# Tuning an antibody against a grapevine retrotransposon protein

The target was the retrovirus-related Pol polyprotein from transposon RE1 of Vitis, possibly just one domain of it.

Target sequence: MMTQIMSYNTAHEIWESLRRSFTSASQAHIMELRLHLQTIRKGGLSMLDYMLRICNICDNLIAIGELVLEQDQIMAILGGLGPEYNPFVVTITSRAEPISVEELQSHLMVFE

Starting antibody Fv: VH: QVQLVQSGSELKKPGASVKVSCKASEYTFTDRPMNWVKQAPGQGFEWMGWILYRSGKKTYAQGFTGRFVFSLDTSVSTAYLQISSLKAEDTATYYCANRYETYLDYWGQGTTVTVSS VL: DVVMTQTPPSLPVNPGEPASISCRSSQSLLDSEGTNVLHWYLQKPGQSPQLLIYKASNRFSGVPDRFSGSGSGTDFTLKISWVEAEDVGVYFCSQNLLGRSTFGGGTKLEIK

Predicted structure:
Amino acid sequence: MMTQIMSYNTAHEIWESLRRSFTSASQAHIMELRLHLQTIRKGGLSMLDYMLRICNICDNLIAIGELVLEQDQIMAILGGLGPEYNPFVVTITSRAEPISVEELQSHLMVFE
Amino acid sequence: QVQLVQSGSELKKPGASVKVSCKASEYTFTDRPMNWVKQAPGQGFEWMGWILYRSGKKTYAQGFTGRFVFSLDTSVSTAYLQISSLKAEDTATYYCANRYETYLDYWGQGTTVTVSS
Amino acid sequence: DVVMTQTPPSLPVNPGEPASISCRSSQSLLDSEGTNVLHWYLQKPGQSPQLLIYKASNRFSGVPDRFSGSGSGTDFTLKISWVEAEDVGVYFCSQNLLGRSTFGGGTKLEIK
């Protein structure tokens, strides 16, 4: 946070820079969380660990006032599973009624 | 509509504990923080923090990190505020309130805790 | 730790006259989307608070159109175009930037 300290004689400038960096860091943090949610991949994680990481990202967004719908969480989970899950993803996205996160998690835990 | 119903008012002695409950209607907002807000007699509001129903993740405001504990019973859609080692300055009405995005759209009716000798 | 300064602390008004309440924050309340994270609440005598205005200028459901909010950044105003007896109570502004709320000290609106 204080990486832009330049000199003591510019204490007002340091304060103003920190204030701008804090605002900019807040914007960057929201963007980082949104990007992380879009790009996270299961890879070598267990299914449970993968889903918990997504849940944590969503909780952090909700904590700072961002809107995160259950559908957004579902799409993030499905999007990072990988190509070996494509038949499952097609099945889930073809449902007549929306799946809940809880039900989706239950189905995914059976695969492993 | 969402309805938040809090437990009844309580009279306590200094040093005791109190646990205030806040039951949400059958429509639970699992993706919304449940906030707690203190209003001392004749004064404004102090935000105490929130708890996320989904995960139990908590945040406490400065000044409420010691004797104050938020908790949940998800089976009955109820949030709790526990205050230990009660002091006279804890005399207040305590509100639970749901947050949507950044604003508190639904408030409980309040629970008055009175701490006197 | 955003400080909210609300003026006046007491506002006696004749029925039918306009009222104006000011709220100033110690830092900008604009989020990364350009939205002012500033909200107004009314606590009528003996009642819990109710939301009036969210995000500086949006009336909550059921709020009469004689209530309006304006302002941006650090300076905000709640206006009542004409005061009615039912408007008596204490008005609070609040911010919730990054998930942590602070409240103004309140303005007690009274009928003269």

Residues are numbered sequentially along each chain, and antibody residues are labelled heavy or light.

The site centred on a target helix running from polar Asp59 and Asn60 to hydrophobic Ile62 and Ala63. The heavy chain covered this stretch and the following loop, while the light chain reached target Ser26 and Gln27. All structures and binding effects here were computed, and would need confirming by experiment.

Each step mutated the running best, initially the starting design, and was compared with it.

## Step 1: heavy Trp50Lys

Heavy Trp50, in CDR-H2, rested against target Ala63. With lysine there, the design ranked lower. No reliable pose emerged, but a flexible, charged chain was probably a poor substitute for a broad ring covering a methyl group.

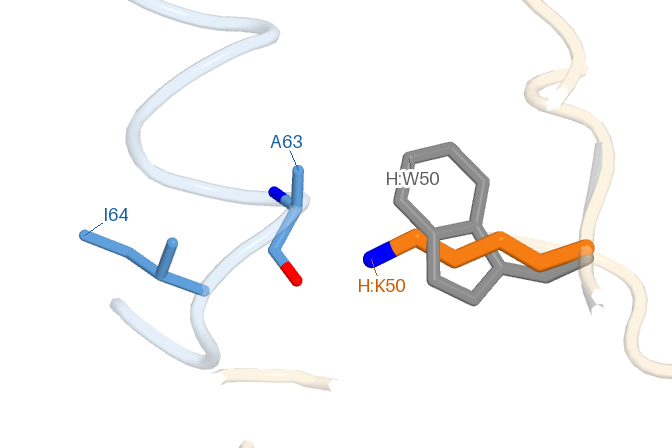
Heavy Trp50Lys overlaid on the earlier pose, with the old side chain gray, the new one orange and target Ala63 and Ile64 blue. Throughout, dashed lines are the polar contacts of just the one model drawn; the discussion ignores those that don't recur across predictions.

## Step 2: heavy Pro33Gly

In CDR-H1, heavy Pro33 lay against target Ile62. Computed binding went down with glycine, and the pose was uncertain. Losing the ring may have removed hydrophobic contact and loosened the loop.

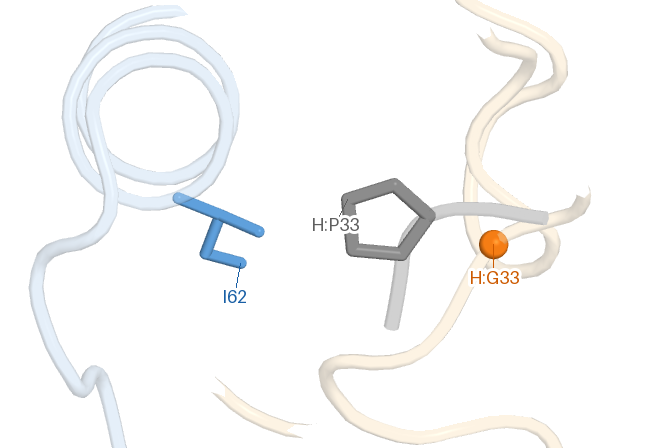
Heavy Pro33Gly beside target Ile62.

## Step 3: heavy Asp31Tyr + heavy Ser55His

Heavy Asp31 in CDR-H1 grazed target Ile62 and Val68, while heavy Ser55 in CDR-H2 hydrogen-bonded to target Asp59. The pair ranked lower and could not be placed with confidence. Histidine may have disrupted the serine's bond, though either mutation could have been responsible.

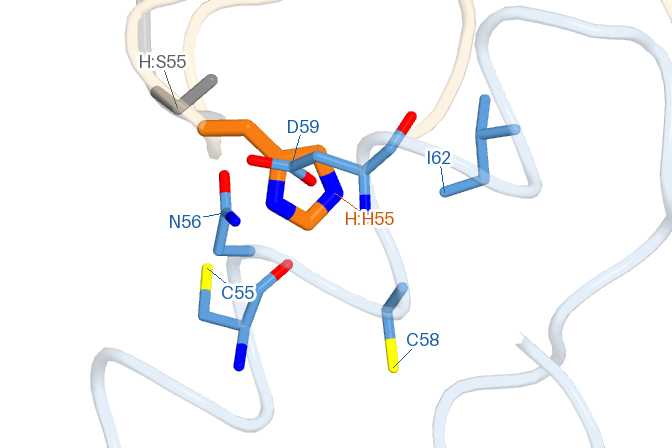
Heavy Ser55His overlaid on the earlier pose, near target Cys55, Asn56 and Asp59.

## Step 4: heavy Glu101Gln

Heavy Glu101, in CDR-H3, only brushed target Gly65 and Leu67. Swapping its acid for an amide sent computed binding up, and this became the running best. Glutamine settled against target Leu67, plausibly because a neutral group is easier to shield from water than a charged one.

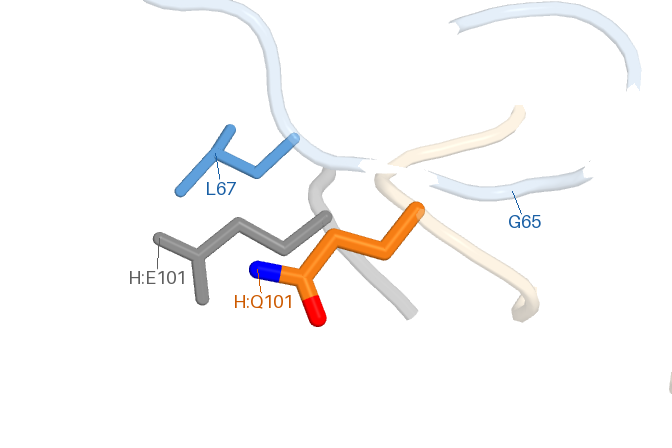
Heavy Glu101Gln with target Gly65 and Leu67.

## Step 5: heavy Leu52His + heavy Thr102Gln

Heavy Leu52 in CDR-H2 leaned on target Asp59 and Ile62, and heavy Thr102 in CDR-H3 on target Gly65. This variant ranked far lower. Its pose was unresolved; polar histidine may have suited the leucine's niche poorly, but the two effects could not be separated.

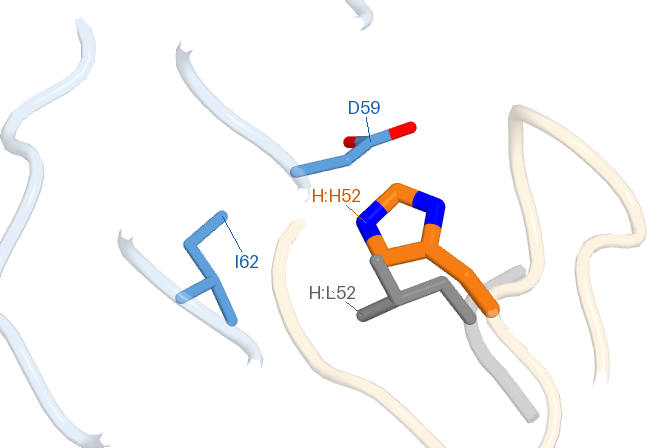
Heavy Leu52His overlaid on the earlier pose, by target Asp59 and Ile62.

## Step 6: light Gly99Phe

Light Gly99, in CDR-L3, made glancing contact with target Ala63 and Ile64. Computed binding went down sharply with phenylalanine. There was no dependable pose, and the ring likely needed more room than was available.

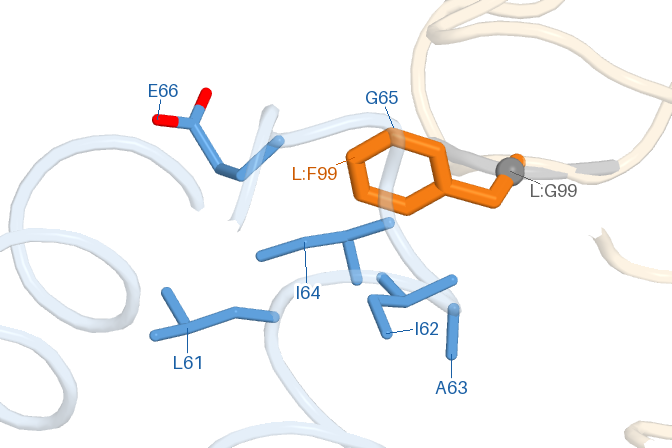
Light Gly99Phe overlaid on the earlier pose, facing target residues Leu61 through Glu66.

## Step 7: heavy Arg54Lys + heavy Lys57Gln

In CDR-H2, heavy Arg54 formed a salt bridge with target Asp59 and a hydrogen bond with target Gln73. Heavy Lys57 hydrogen-bonded to target Asn60. Together the mutations ranked far lower, leaving the pose in doubt. Lysine may have failed to span both of arginine's partners, or glutamine may have removed a useful positive charge.

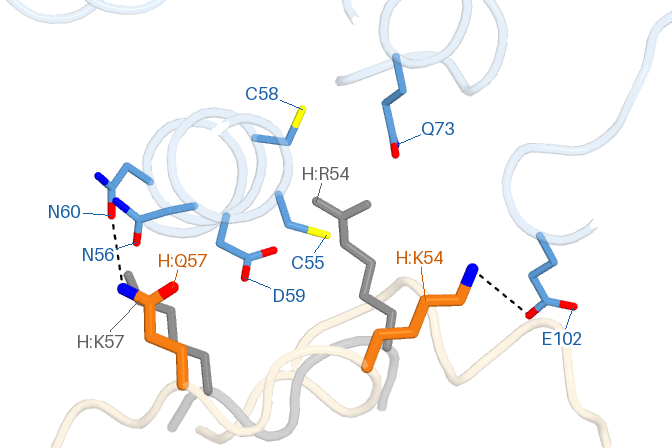
Heavy Arg54Lys + heavy Lys57Gln near target Asp59, Asn60 and Gln73.

## Step 8: heavy Gln101Thr

Heavy Gln101 sat against target Leu67. Threonine ranked about the same, so glutamine stayed. The leucine contact survived, and light Leu98 gained packing against target Ser26. The tie suggested that neutrality mattered more here than length.

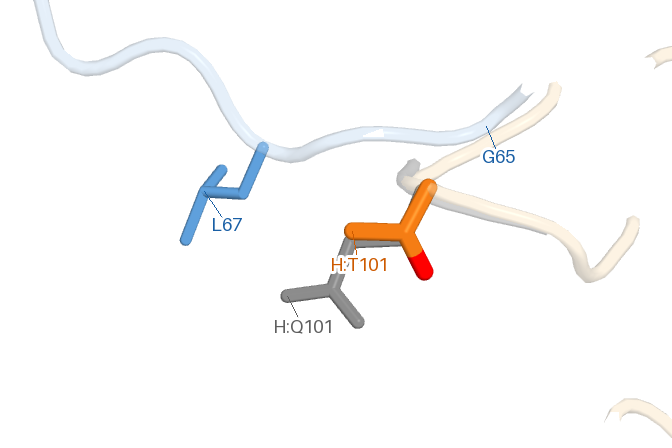
Heavy Gln101Thr with target Gly65 and Leu67.

## Step 9: heavy Ser55Lys

The hydroxyl of heavy Ser55 bonded to target Asp59. Computed binding went down with lysine, and no trustworthy pose was found. Alongside step 3, this hinted that a short hydrogen-bond donor fitted better than a larger one, even one charged to complement the aspartate.

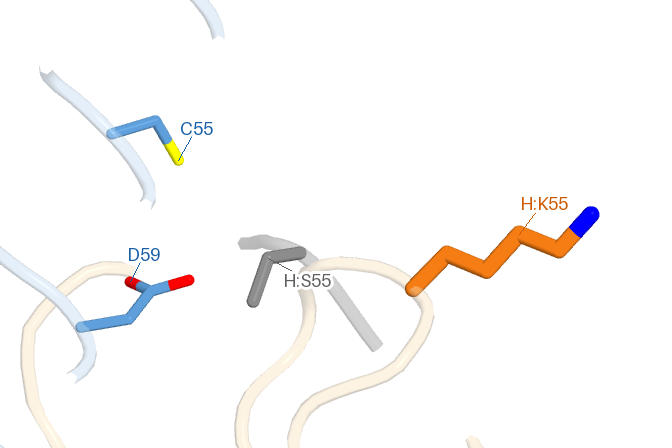
Heavy Ser55Lys overlaid on the earlier pose, beside target Cys55 and Asp59.

## Step 10: heavy Pro33Val + light Leu98Glu

Heavy Pro33 pressed on target Ile62, while light Leu98, in CDR-L3, now only skimmed target Ser26, Ala63 and Ile64. The combination ranked far higher and became the running best.

The antibody shifted. Light Glu98 lay against target Ser26, and heavy Arg54 gained contact with target Ile62, which heavy Val33 scarcely reached. Glutamate may have suited its polar neighbour better than leucine had, but neither mutation was tested alone.

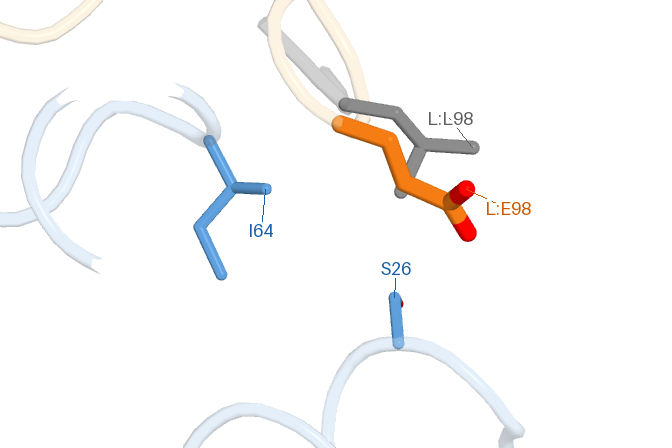
Light Leu98Glu with target Ser26 and Ile64.

## Step 11: heavy Thr102Leu + light Asp31Thr

At this point heavy Thr102 had only faint contact with target Gly65, as did light Asp31, in CDR-L1, with target Gln27. The result ranked lower. Leucine made fuller contact with the glycine and the new threonine remained peripheral, so the contacts did not explain the drop.

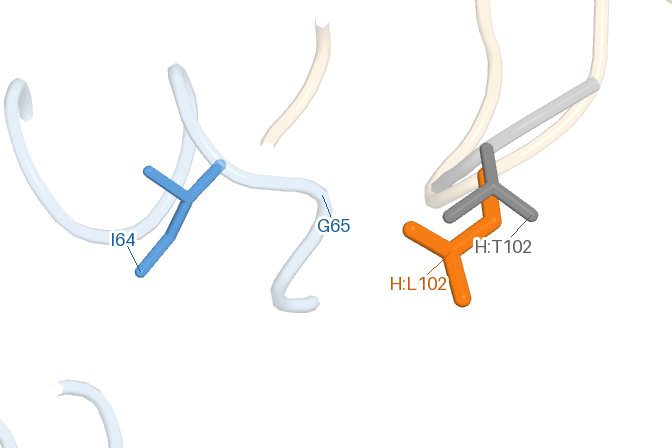
Heavy Thr102Leu near target Ile64 and Gly65, with the earlier antibody overlaid on the new pose.

## Step 12: heavy Leu52Lys

Heavy Leu52 rested on target Asp59. Lysine drove computed binding far down and gave no clear pose. As step 5 had hinted, this position probably needed nonpolar packing despite the nearby acid, which heavy Arg54 already paired with.

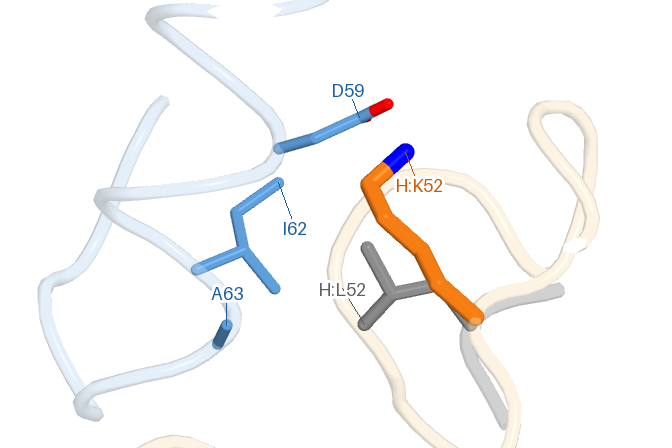
Heavy Leu52Lys overlaid on the earlier pose, by target Asp59, Ile62 and Ala63.

## Step 13: light Ser32Leu

Light Ser32, in CDR-L1, both touched and hydrogen-bonded to target Gln27. Computed binding was essentially unchanged with leucine, and serine was retained. Leucine kept the packing without the bond, so its extra surface may have offset the loss.

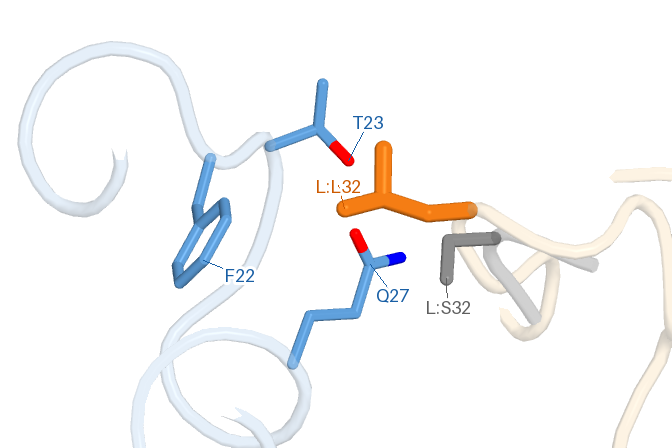
Light Ser32Leu near target Phe22, Thr23 and Gln27.

## Step 14: light Leu30Ser

Light Leu30, also in CDR-L1, had no consistent contact with the target. The serine variant ranked higher and took over as the running best.

Its backbone hydrogen-bonded to target Thr23, and light Glu98 gained a hydrogen bond to target His29, although light Ser32 lost its packing against target Gln27. The smaller side chain probably acted indirectly, letting the loop settle differently.

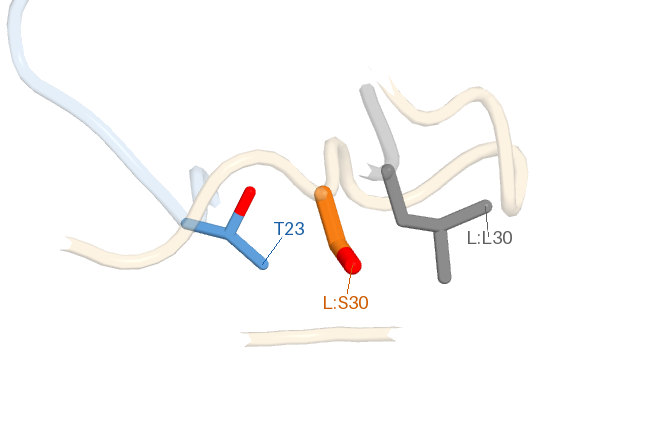
Light Leu30Ser beside target Thr23.

## Step 15: light Glu98Arg

Light Glu98 lay against target Ser26 and hydrogen-bonded to both it and target His29. Reversing the charge ranked far lower.

Arginine found no lasting partner. Light Ser30 lost its bond to target Thr23, and light Ser32 replaced light Asp31 against target Gln27. The site apparently favored a hydrogen-bond acceptor, a role arginine's side chain cannot fill.

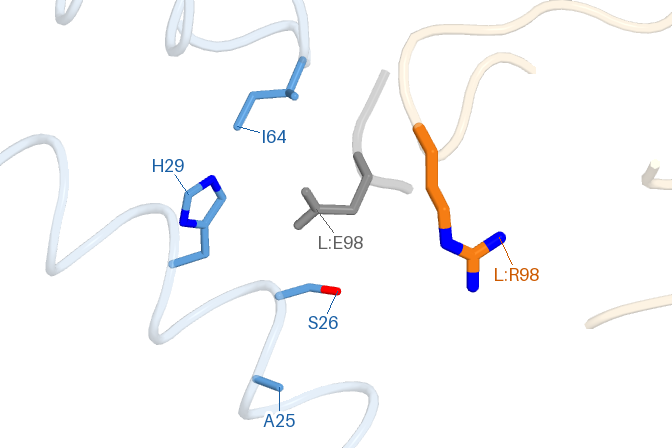
Light Glu98Arg with target Ala25, Ser26, His29 and Ile64.

## Step 16: light Gly99Leu

Light Gly99 still just grazed target Ala63 and Ile64. With leucine, computed binding went down steeply.

The pose moved, with leucine meeting target Ile64 and heavy Leu52 meeting target Ile62. However, heavy Lys57 lost its bond to target Asn60, light Ser30 its bond to target Thr23, and heavy Thr102 its packing against target Gly65. Bulk here seemed to push the antibody out of position, consistent with step 6.

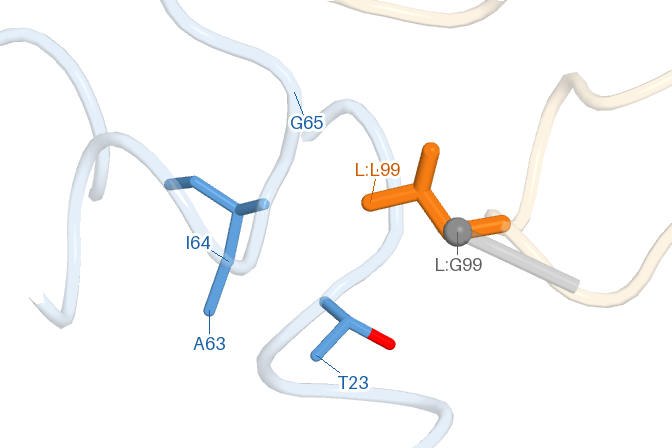
Light Gly99Leu near target Ala63, Ile64 and Gly65, with the earlier antibody overlaid on the new pose.

## The final design

The overall best came from step 14 and carried heavy Pro33Val + heavy Glu101Gln + light Leu30Ser + light Leu98Glu. It ranked far higher than the start, with a confidently predicted interface.

Final sequence: VH: QVQLVQSGSELKKPGASVKVSCKASEYTFTDRVMNWVKQAPGQGFEWMGWILYRSGKKTYAQGFTGRFVFSLDTSVSTAYLQISSLKAEDTATYYCANRYQTYLDYWGQGTTVTVSS VL: DVVMTQTPPSLPVNPGEPASISCRSSQSLSDSEGTNVLHWYLQKPGQSPQLLIYKASNRFSGVPDRFSGSGSGTDFTLKISWVEAEDVGVYFCSQNLEGRSTFGGGTKLEIK

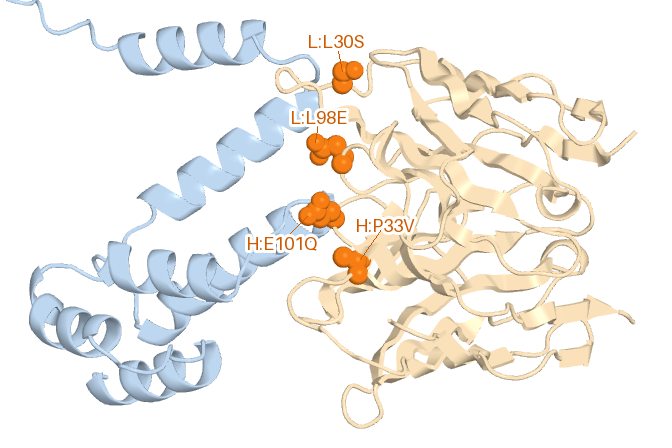
The final complex, with the target pale blue, the antibody pale orange and the mutated side chains as orange spheres.

## What this target wants

Around target Asp59, Asn60 and Gln73, the predictions favored keeping the polar network of heavy Arg54, Ser55 and Lys57, flanked by hydrophobic heavy Trp50 and Leu52. In CDR-H3 they preferred neutral glutamine or threonine at heavy 101, against target Leu67. Heavy Arg99 and Tyr100 also contacted the target but were never varied.

On the light chain, they favored glutamate at 98 facing target Ser26 and His29, small serine at 30 near target Thr23, and glycine at 99. Light 32 accepted serine or leucine.

The changes they disfavored were bulk at light 99, arginine at light 98, glycine at heavy 33, and lysine at heavy 50, 52 or 55. A nearby target aspartate was not enough to make added positive charge improve predicted binding.